# Fitting a minibinder to a Leptospira antitoxin

This site poses a problem of mixed chemistry. On the antitoxin component of a Leptospira toxin-antitoxin system, nonpolar and aromatic side chains lie among lysines and glutamates, so a binder must bury carbon without stranding charge. Structures and outcomes here are all computed, and no experiment backs the scores.

Target sequence: MSEEIYERFEFIQESIVIIQTRFEKIKFPDDLINSNDGITILDSIAMRIQAIGDNIKSVVKLDDKFLNKYPDTDWEKIMKMRDVISHHYEGLDHEIIFNICKNKIPELKQSVEFILKLRNGV

Starting binder: MTEMARQLNALLAELRRVPLDESERGRSVIHQIMAVIRENAGDDSPASQRAAARAKEGALEYLLGLIN

Computed backbone of the complex, before any changes:
């Protein structure tokens, strides 16, 4: 049970690295829609964000109290990111994805690194 | 004021009254906003373009509020 939870966080950490690597070349929201390369990055990042949210939902199913140990992160908002993206708001998706990558992913990265670091010390 | 602008202004006003904890209702209003914009894609009048920009900004603000 605990082992699977940490495997889920390792997957989330991997997904964050991929998102940040792909986002490196993106400076403005419109960069995600004005070329085939931008659209490919948009679709790829959107899939990874949804997978992150799905993995957090899986952690809750495995142990509904695990995330309570890390209250500085708003895990409900992270799961909500998945729901907002899955509804596809034509003309807004690239703005939402850009904001998530710029503002939410760095915070999540720190939280996941903290959880994985404490795995061995707690 | 164009019909598109009038519709979008009304939908934006409705969206601003929807609390973030009623997110299904908020998302439904946003889908209506985007549908009006899509249905009127050929209307490039300044009044319609300003209304569309304001409505998109309001929709984005609401959706980001759900995740921020």
């Amino acid at each position: 049970m605990s082992e699977e939870i940490y495997e889920r966080f390792e997957f989330i950490q991997e997904s964050i690295v991929i998102i940040q690597t792909r986002f490196e070349k993106i400076k403005f929201p419109d960069d995600l829609i004005n070329s085939n390369d931008g659209i490919t990055i948009l679709d790829s990042i959107a899939m990874r964000i949804q997978a992150i949210g799905d993995n957090i939902k899986s952690v809750v199913k495995l142990d509904d109290k695990f995330l309570n140990k890390y209250p500085d992160t708003d895990w409900e908002k992270i799961m909500k990111m998945r729901d907002v993206i899955s509804h596809h708001y034509e003309g807004l998706d690239h703005e939402i994805i850009f904001n998530i990558c710029k503002n939410k992913i760095p915070e999540l990265k720190q939280s996941v690194e903290f959880i994985l670091k404490l795995r061995n010390g707690v | 004021m164009t019909e598109m602008a009038r519709q979008l202004n009304a939908l934006l006003a409705e969206l601003r009254r929807v609390p973030l904890d009623e997110s299904e209702r908020g998302r439904s209003v946003i889908h209506q906003i985007m549908a009006v914009i899509r249905e009127n894609a050929g209307d490039d009048s300044p009044a319609s373009q300003r209304a569309a920009a304001r409505a998109k900004e309001g929709a984005l603000e609401y959706l980001l509020g759900l995740i921020n």

The binder has 68 residues and meets the site with its second and third helices; residues numbered 77 and above are the target's. Each mutant is built on and compared with the reference, the best design so far.

## I30W and L60V

I to W at position 30, with L to V at position 60, gives a predicted loss. I30 on helix 2 rests against Y89, and L60 on helix 3 against E95. Tryptophan may crowd the first spot and valine underfill the second, but the mutant cannot be placed reliably.

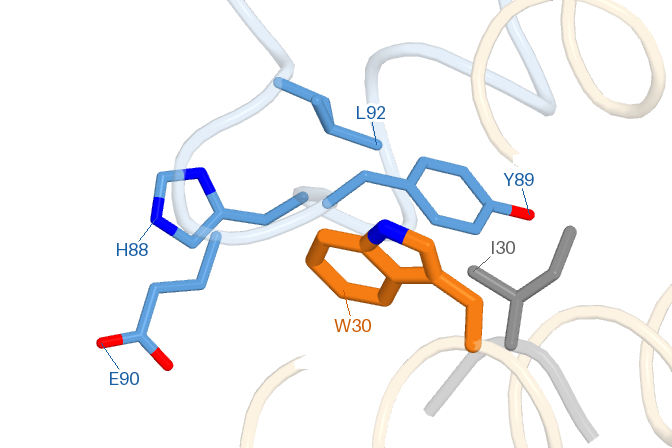
I30W near target H88, Y89, E90 and L92, with the old side chain gray, the new one orange and the target blue. In every panel, a dashed line is a polar contact in that particular model; the text follows the consensus of the predictions, so the two can differ.

## R27N and L64S

Changing R to N at position 27 and L to S at position 64 is predicted to impair binding. R27 lies against H87 and Y89, near the like charge of K80, while L64 touches N99. The new pose is uncertain; small polar replacements plausibly sacrifice packing.

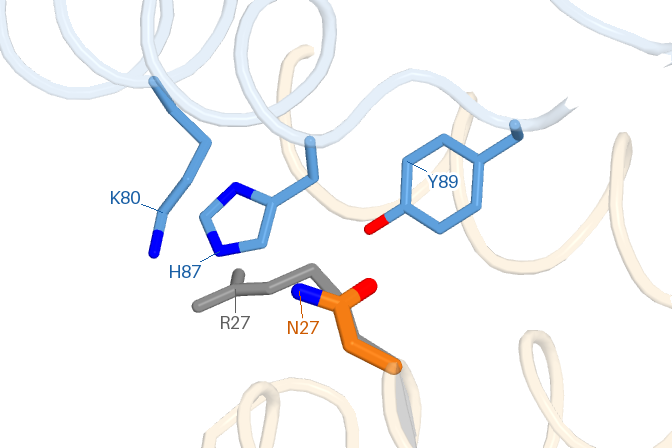
R27N overlaid on the reference pose, near target K80, H87 and Y89.

## M34L and K56G

With M to L at position 34 and K to G at position 56, predicted affinity falls. Both original residues contact L92, from different helices. Glycine removes a side chain and may loosen helix 3, although no dependable pose emerges to check this.

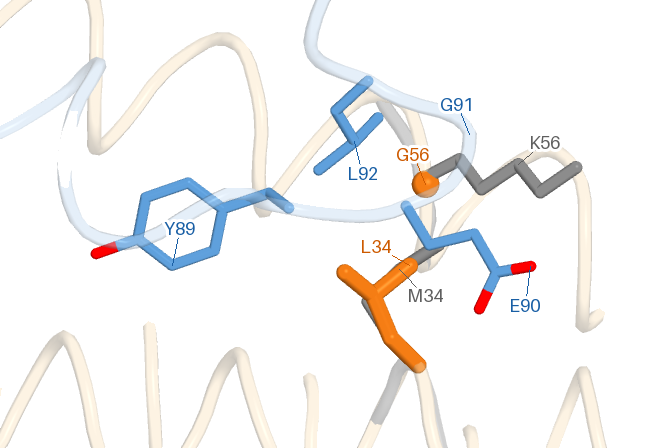
M34L and K56G overlaid on the reference pose, near target Y89, E90, G91 and L92.

## L60E and L64K

L to E at position 60 plus L to K at position 64 is inferior by the score. Charges replace the leucines that meet E95 and N99. Repulsion between E60 and E95 is a reasonable guess, but the arrangement is unresolved.

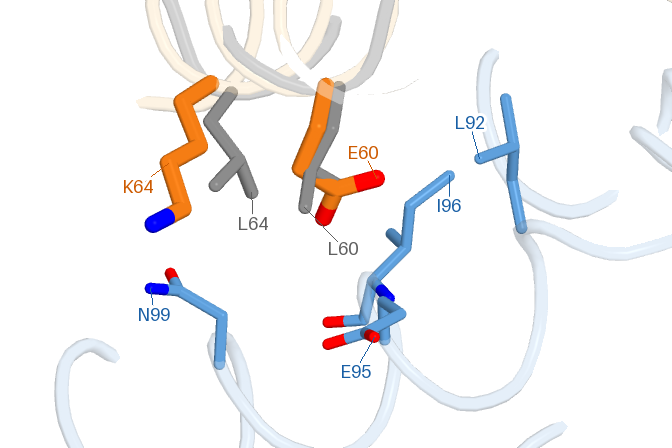
L60E and L64K overlaid on the reference pose, near target L92, E95, I96 and N99.

## L60Y and L63E

Combining L to Y at position 60 with L to E at position 63 is predicted to diminish binding. L60 touches E95, and L63 sits among V84, Y89 and I96, where a carboxylate would probably be costly to bury. Neither new residue has trustworthy contacts.

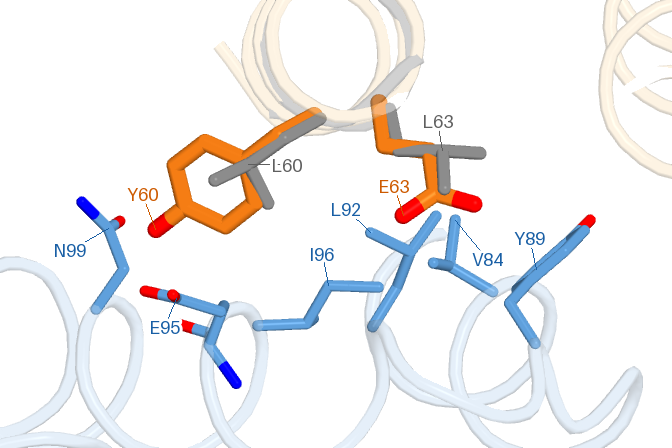
L60Y and L63E overlaid on the reference pose, near target V84, Y89, L92, E95, I96 and N99.

## S23D and R38Y

S to D at position 23 and R to Y at position 38 leave the score about level. On helix 2, S23 only grazes K80, whereas R38 forms a salt bridge with E90. One ion pair might replace another, but the pose is too doubtful to say, and the reference stays.

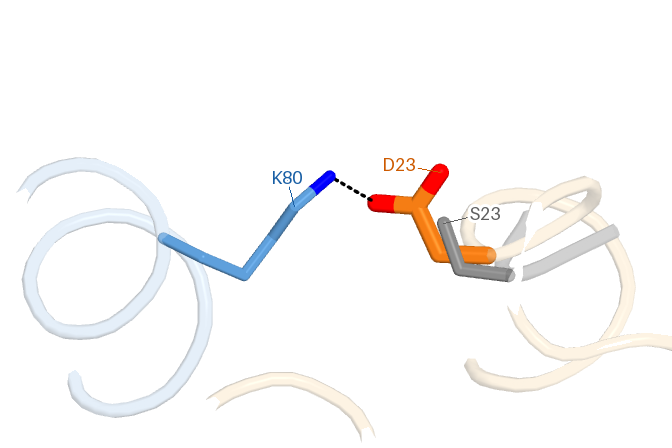
S23D beside target K80.

## M34H and L60H

M to H at position 34, together with L to H at position 60, brings a predicted loss. Polar rings may be poor substitutes for the flexible, nonpolar chains against L92 and E95. The prediction settles on no clear complex.

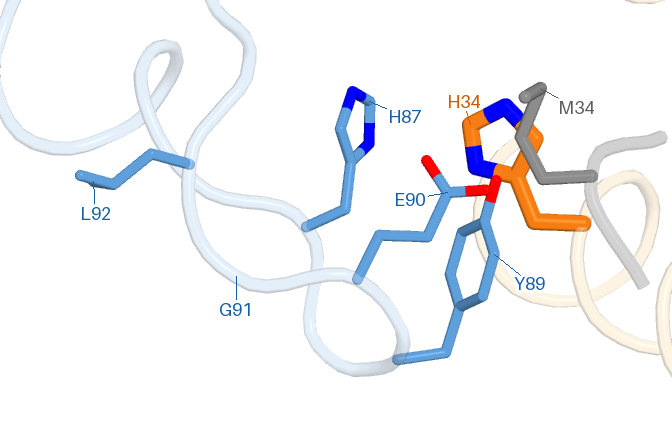
M34H near target H87, Y89, E90, G91 and L92.

## S23E and G65S

S to E at position 23 with G to S at position 65 is predicted to improve binding. Where serine scarcely reaches K80, glutamate packs against it and forms a salt bridge. Position 65 in helix 3, previously without a steady contact, gains a backbone hydrogen bond to K77. R27's close approach to K80 disappears, as does K56's contact with L92. Better charge pairing probably helps, and both changes enter the reference.

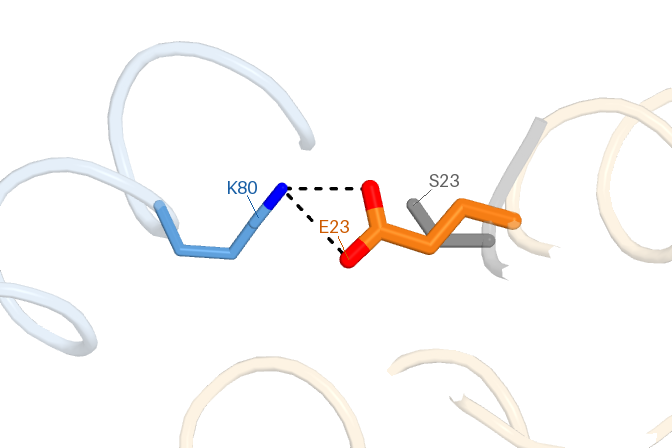
S23E beside target K80.

## L66I and I67A

Predicted affinity falls sharply with L to I at position 66 and I to A at position 67. At the end of helix 3, L66 covers V84, while I67 nestles among K80, M81, V84 and I100. Their backbones hydrogen-bond to K77 and K104, respectively. The mutant has no credible placement, but alanine would presumably leave much of that niche empty.

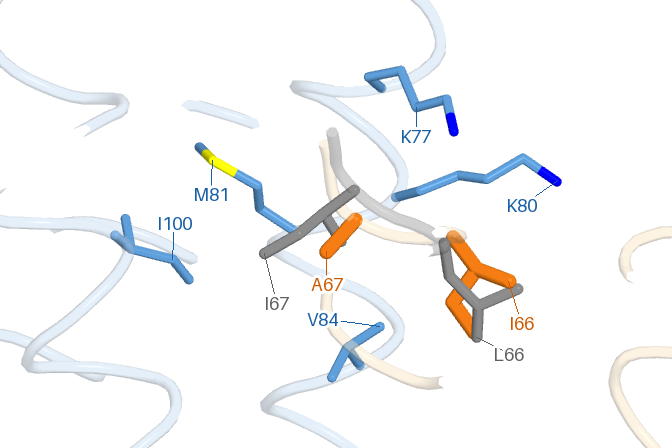
L66I and I67A near target K77, K80, M81, V84 and I100.

## I30V and H31D

I to V at position 30 and H to D at position 31 yield a predicted gain. The smaller valine keeps its contact with Y89. Aspartate trades histidine's packing on Y89 for a hydrogen bond to H87, a natural partner for a carboxylate, and I67 now also leans on K104. The pair is carried forward, with the credit undivided.

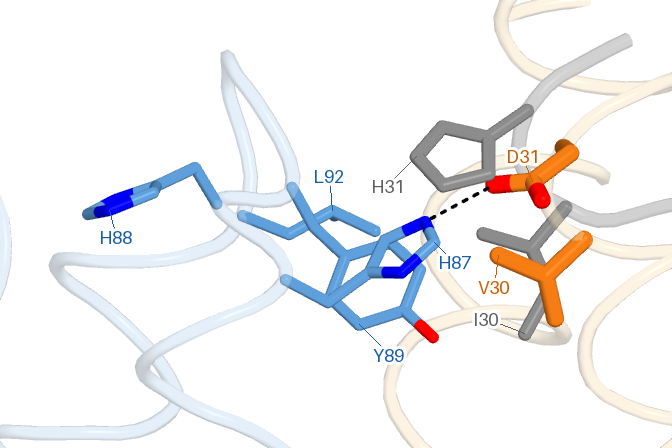
I30V and H31D near target H87, H88, Y89 and L92.

## R27I and I67D

R to I at position 27 alongside I to D at position 67 is far inferior by the score. R27 now only brushes K80, D83, V84 and Y89, whereas I67 is extensively packed. Charge beside M81 and I100 seems the likelier culprit, despite the nearby lysines, though the modelled pose is unreliable.

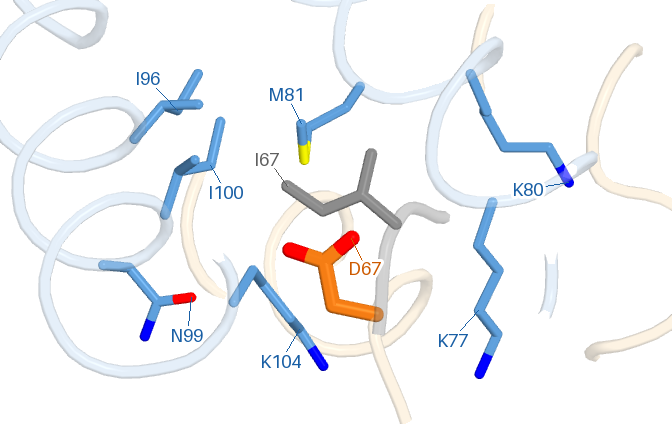
I67D near target K77, K80, M81, I96, N99, I100 and K104.

## M34I and L64F

M to I at position 34 and L to F at position 64 are predicted to impair binding. I34 adds Y89 to the existing L92 contact, and F64 spreads from N99 onto E95 and I96. Elsewhere, L60 reaches L92 and N68 hydrogen-bonds to N99, while I67 stops packing on K104. These mostly richer contacts do not explain the result.

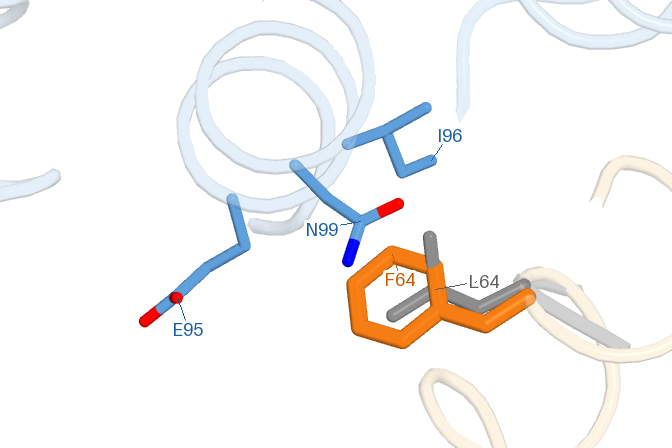
L64F near target E95, I96 and N99.

## R27F and L60I

With R to F at position 27 and L to I at position 60, predicted affinity rises. Replacing the loosely engaged arginine, phenylalanine packs against V84, H87 and Y89, and its backbone hydrogen-bonds to Y89. A neutral ring plausibly suits this partly aromatic patch. I60 touches L92 as well as E95. D31 shifts its hydrogen bond from H87 to Y89 and packs there too, while L63 picks up V84 as I67 releases it. This mutant becomes the reference.

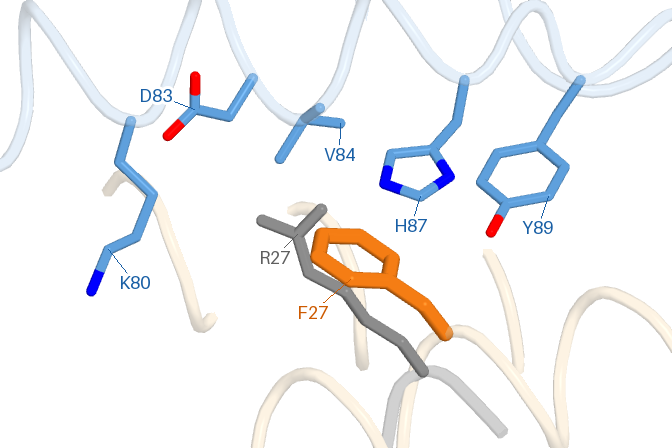
R27F near target K80, D83, V84, H87 and Y89.

## R16E and S28A

R to E at position 16 and S to A at position 28 make no appreciable predicted difference. These positions, on helices 1 and 2, lack steady target contacts before and after, which probably explains the tolerance. L66 slips off V84, and the changes are not kept.

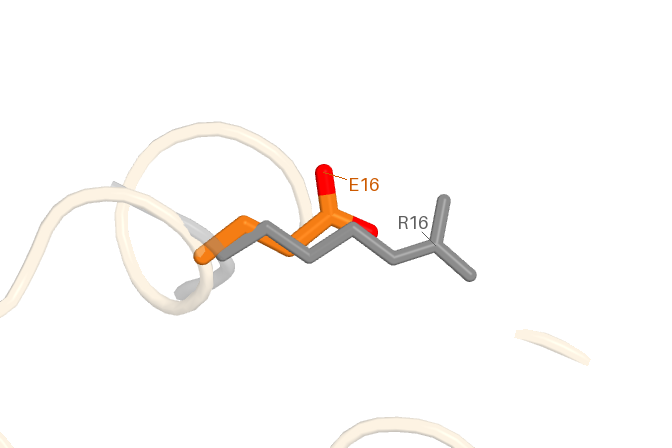
R16E, with no target residue close enough to draw.

## I60Q and L64W

Introducing I to Q at position 60 and L to W at position 64 is predicted to diminish binding. Glutamine retains E95 but loses L92. Tryptophan keeps N99 and exchanges I96 for I100 and K104. Its wider reach apparently fails to repay the nonpolar packing surrendered.

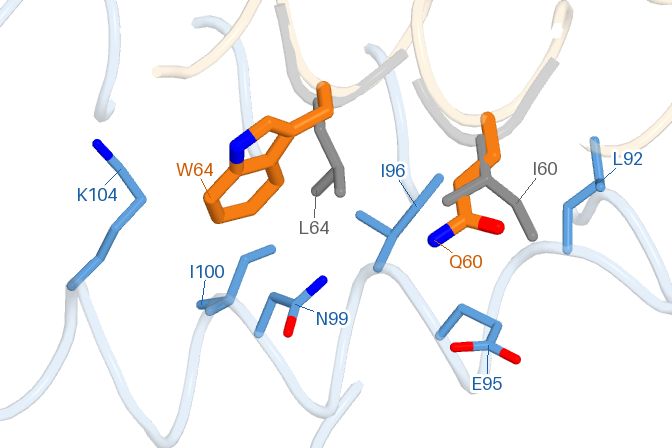
I60Q and L64W near target L92, E95, I96, N99, I100 and K104.

## V30I and L66A

V to I at position 30 with L to A at position 66 produces a large predicted loss. The restored isoleucine still meets Y89, though D31 no longer packs there. A66 gives up K80 and V84, making only a backbone hydrogen bond to K77. I67 regains V84, and E23 approaches the like charge of D83. Losing leucine's bulk is the likeliest cause, but it is not tested alone.

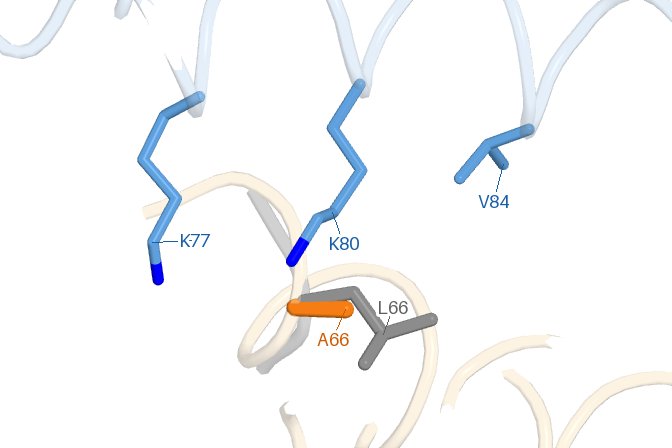
L66A near target K77, K80 and V84.

## L63A and L64I

The mutant with L to A at position 63 and L to I at position 64 is inferior by the score. A63 holds I96 but cannot reach V84 or Y89, and I64 keeps N99 while losing I96. Helix 3 seems to cover the nonpolar patch less completely.

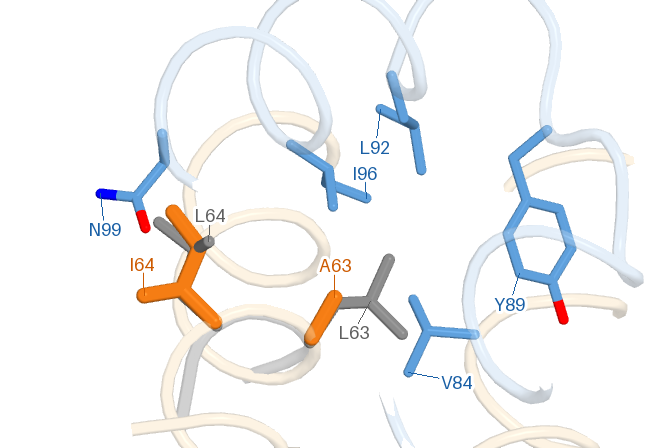
L63A and L64I near target V84, Y89, L92, I96 and N99.

## L66Y and N68L

On changing L to Y at position 66 and N to L at position 68, predicted affinity drops steeply. Tyrosine retains K80 but not V84. The terminal L68 preserves the backbone bond to K77 and adds packing on N103 and K104. I67 swaps K80 for V84, and both F27 and D31 lose their hydrogen bonds to Y89, suggesting a disturbance that extends to helix 2.

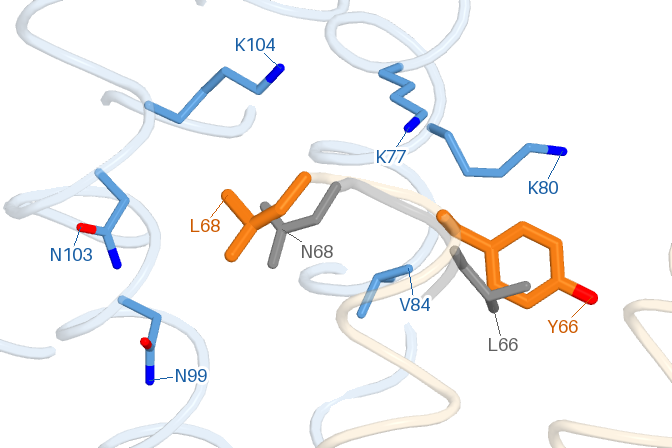
L66Y and N68L near target K77, K80, V84, N99, N103 and K104.

## The resulting design

The best design is the reference reached with R27F and L60I, which also carries S23E, G65S, I30V and H31D. It is far superior to the start by the score, and its interface is predicted with confidence.

Final binder: MTEMARQLNALLAELRRVPLDEEERGFSVVDQIMAVIRENAGDDSPASQRAAARAKEGAIEYLLSLIN

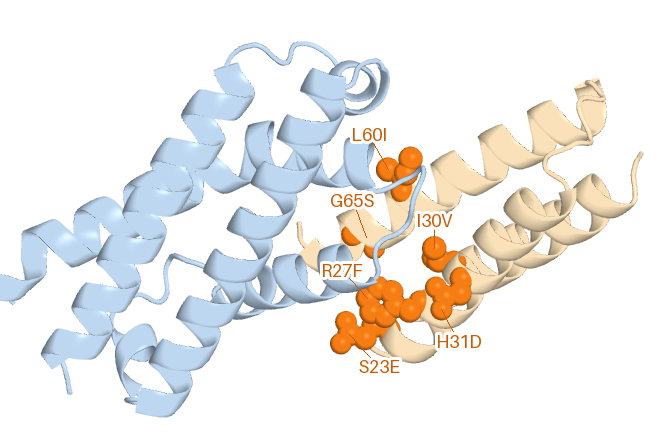
The final complex, with the target pale blue, the binder pale orange and side chains that differ from the start as orange spheres.

## What this target wants

The predictions favor a nonpolar core with well-placed acids at its edge, although paired changes leave individual contributions uncertain. On binder helix 2, that means glutamate at 23 for target K80, an aromatic ring at 27 against V84, H87 and Y89, and valine at 30 with a hydrogen-bonding aspartate at 31 beside Y89. M34 and K56 flank L92.

Along helix 3, they favor medium-sized aliphatic chains: I60 against L92 and E95, L63 against V84, Y89 and I96, L64 against I96 and N99, L66 against K80 and V84, and I67 among K80, M81 and I100. The binder's last two residues offer backbone hydrogen bonds to K104 and K77.

The changes to avoid, by these predictions, are charges, truncations and bulky aromatics along that face of helix 3. Every large predicted loss involves position 66 or 67, and extra contacts alone do not ensure a predicted gain.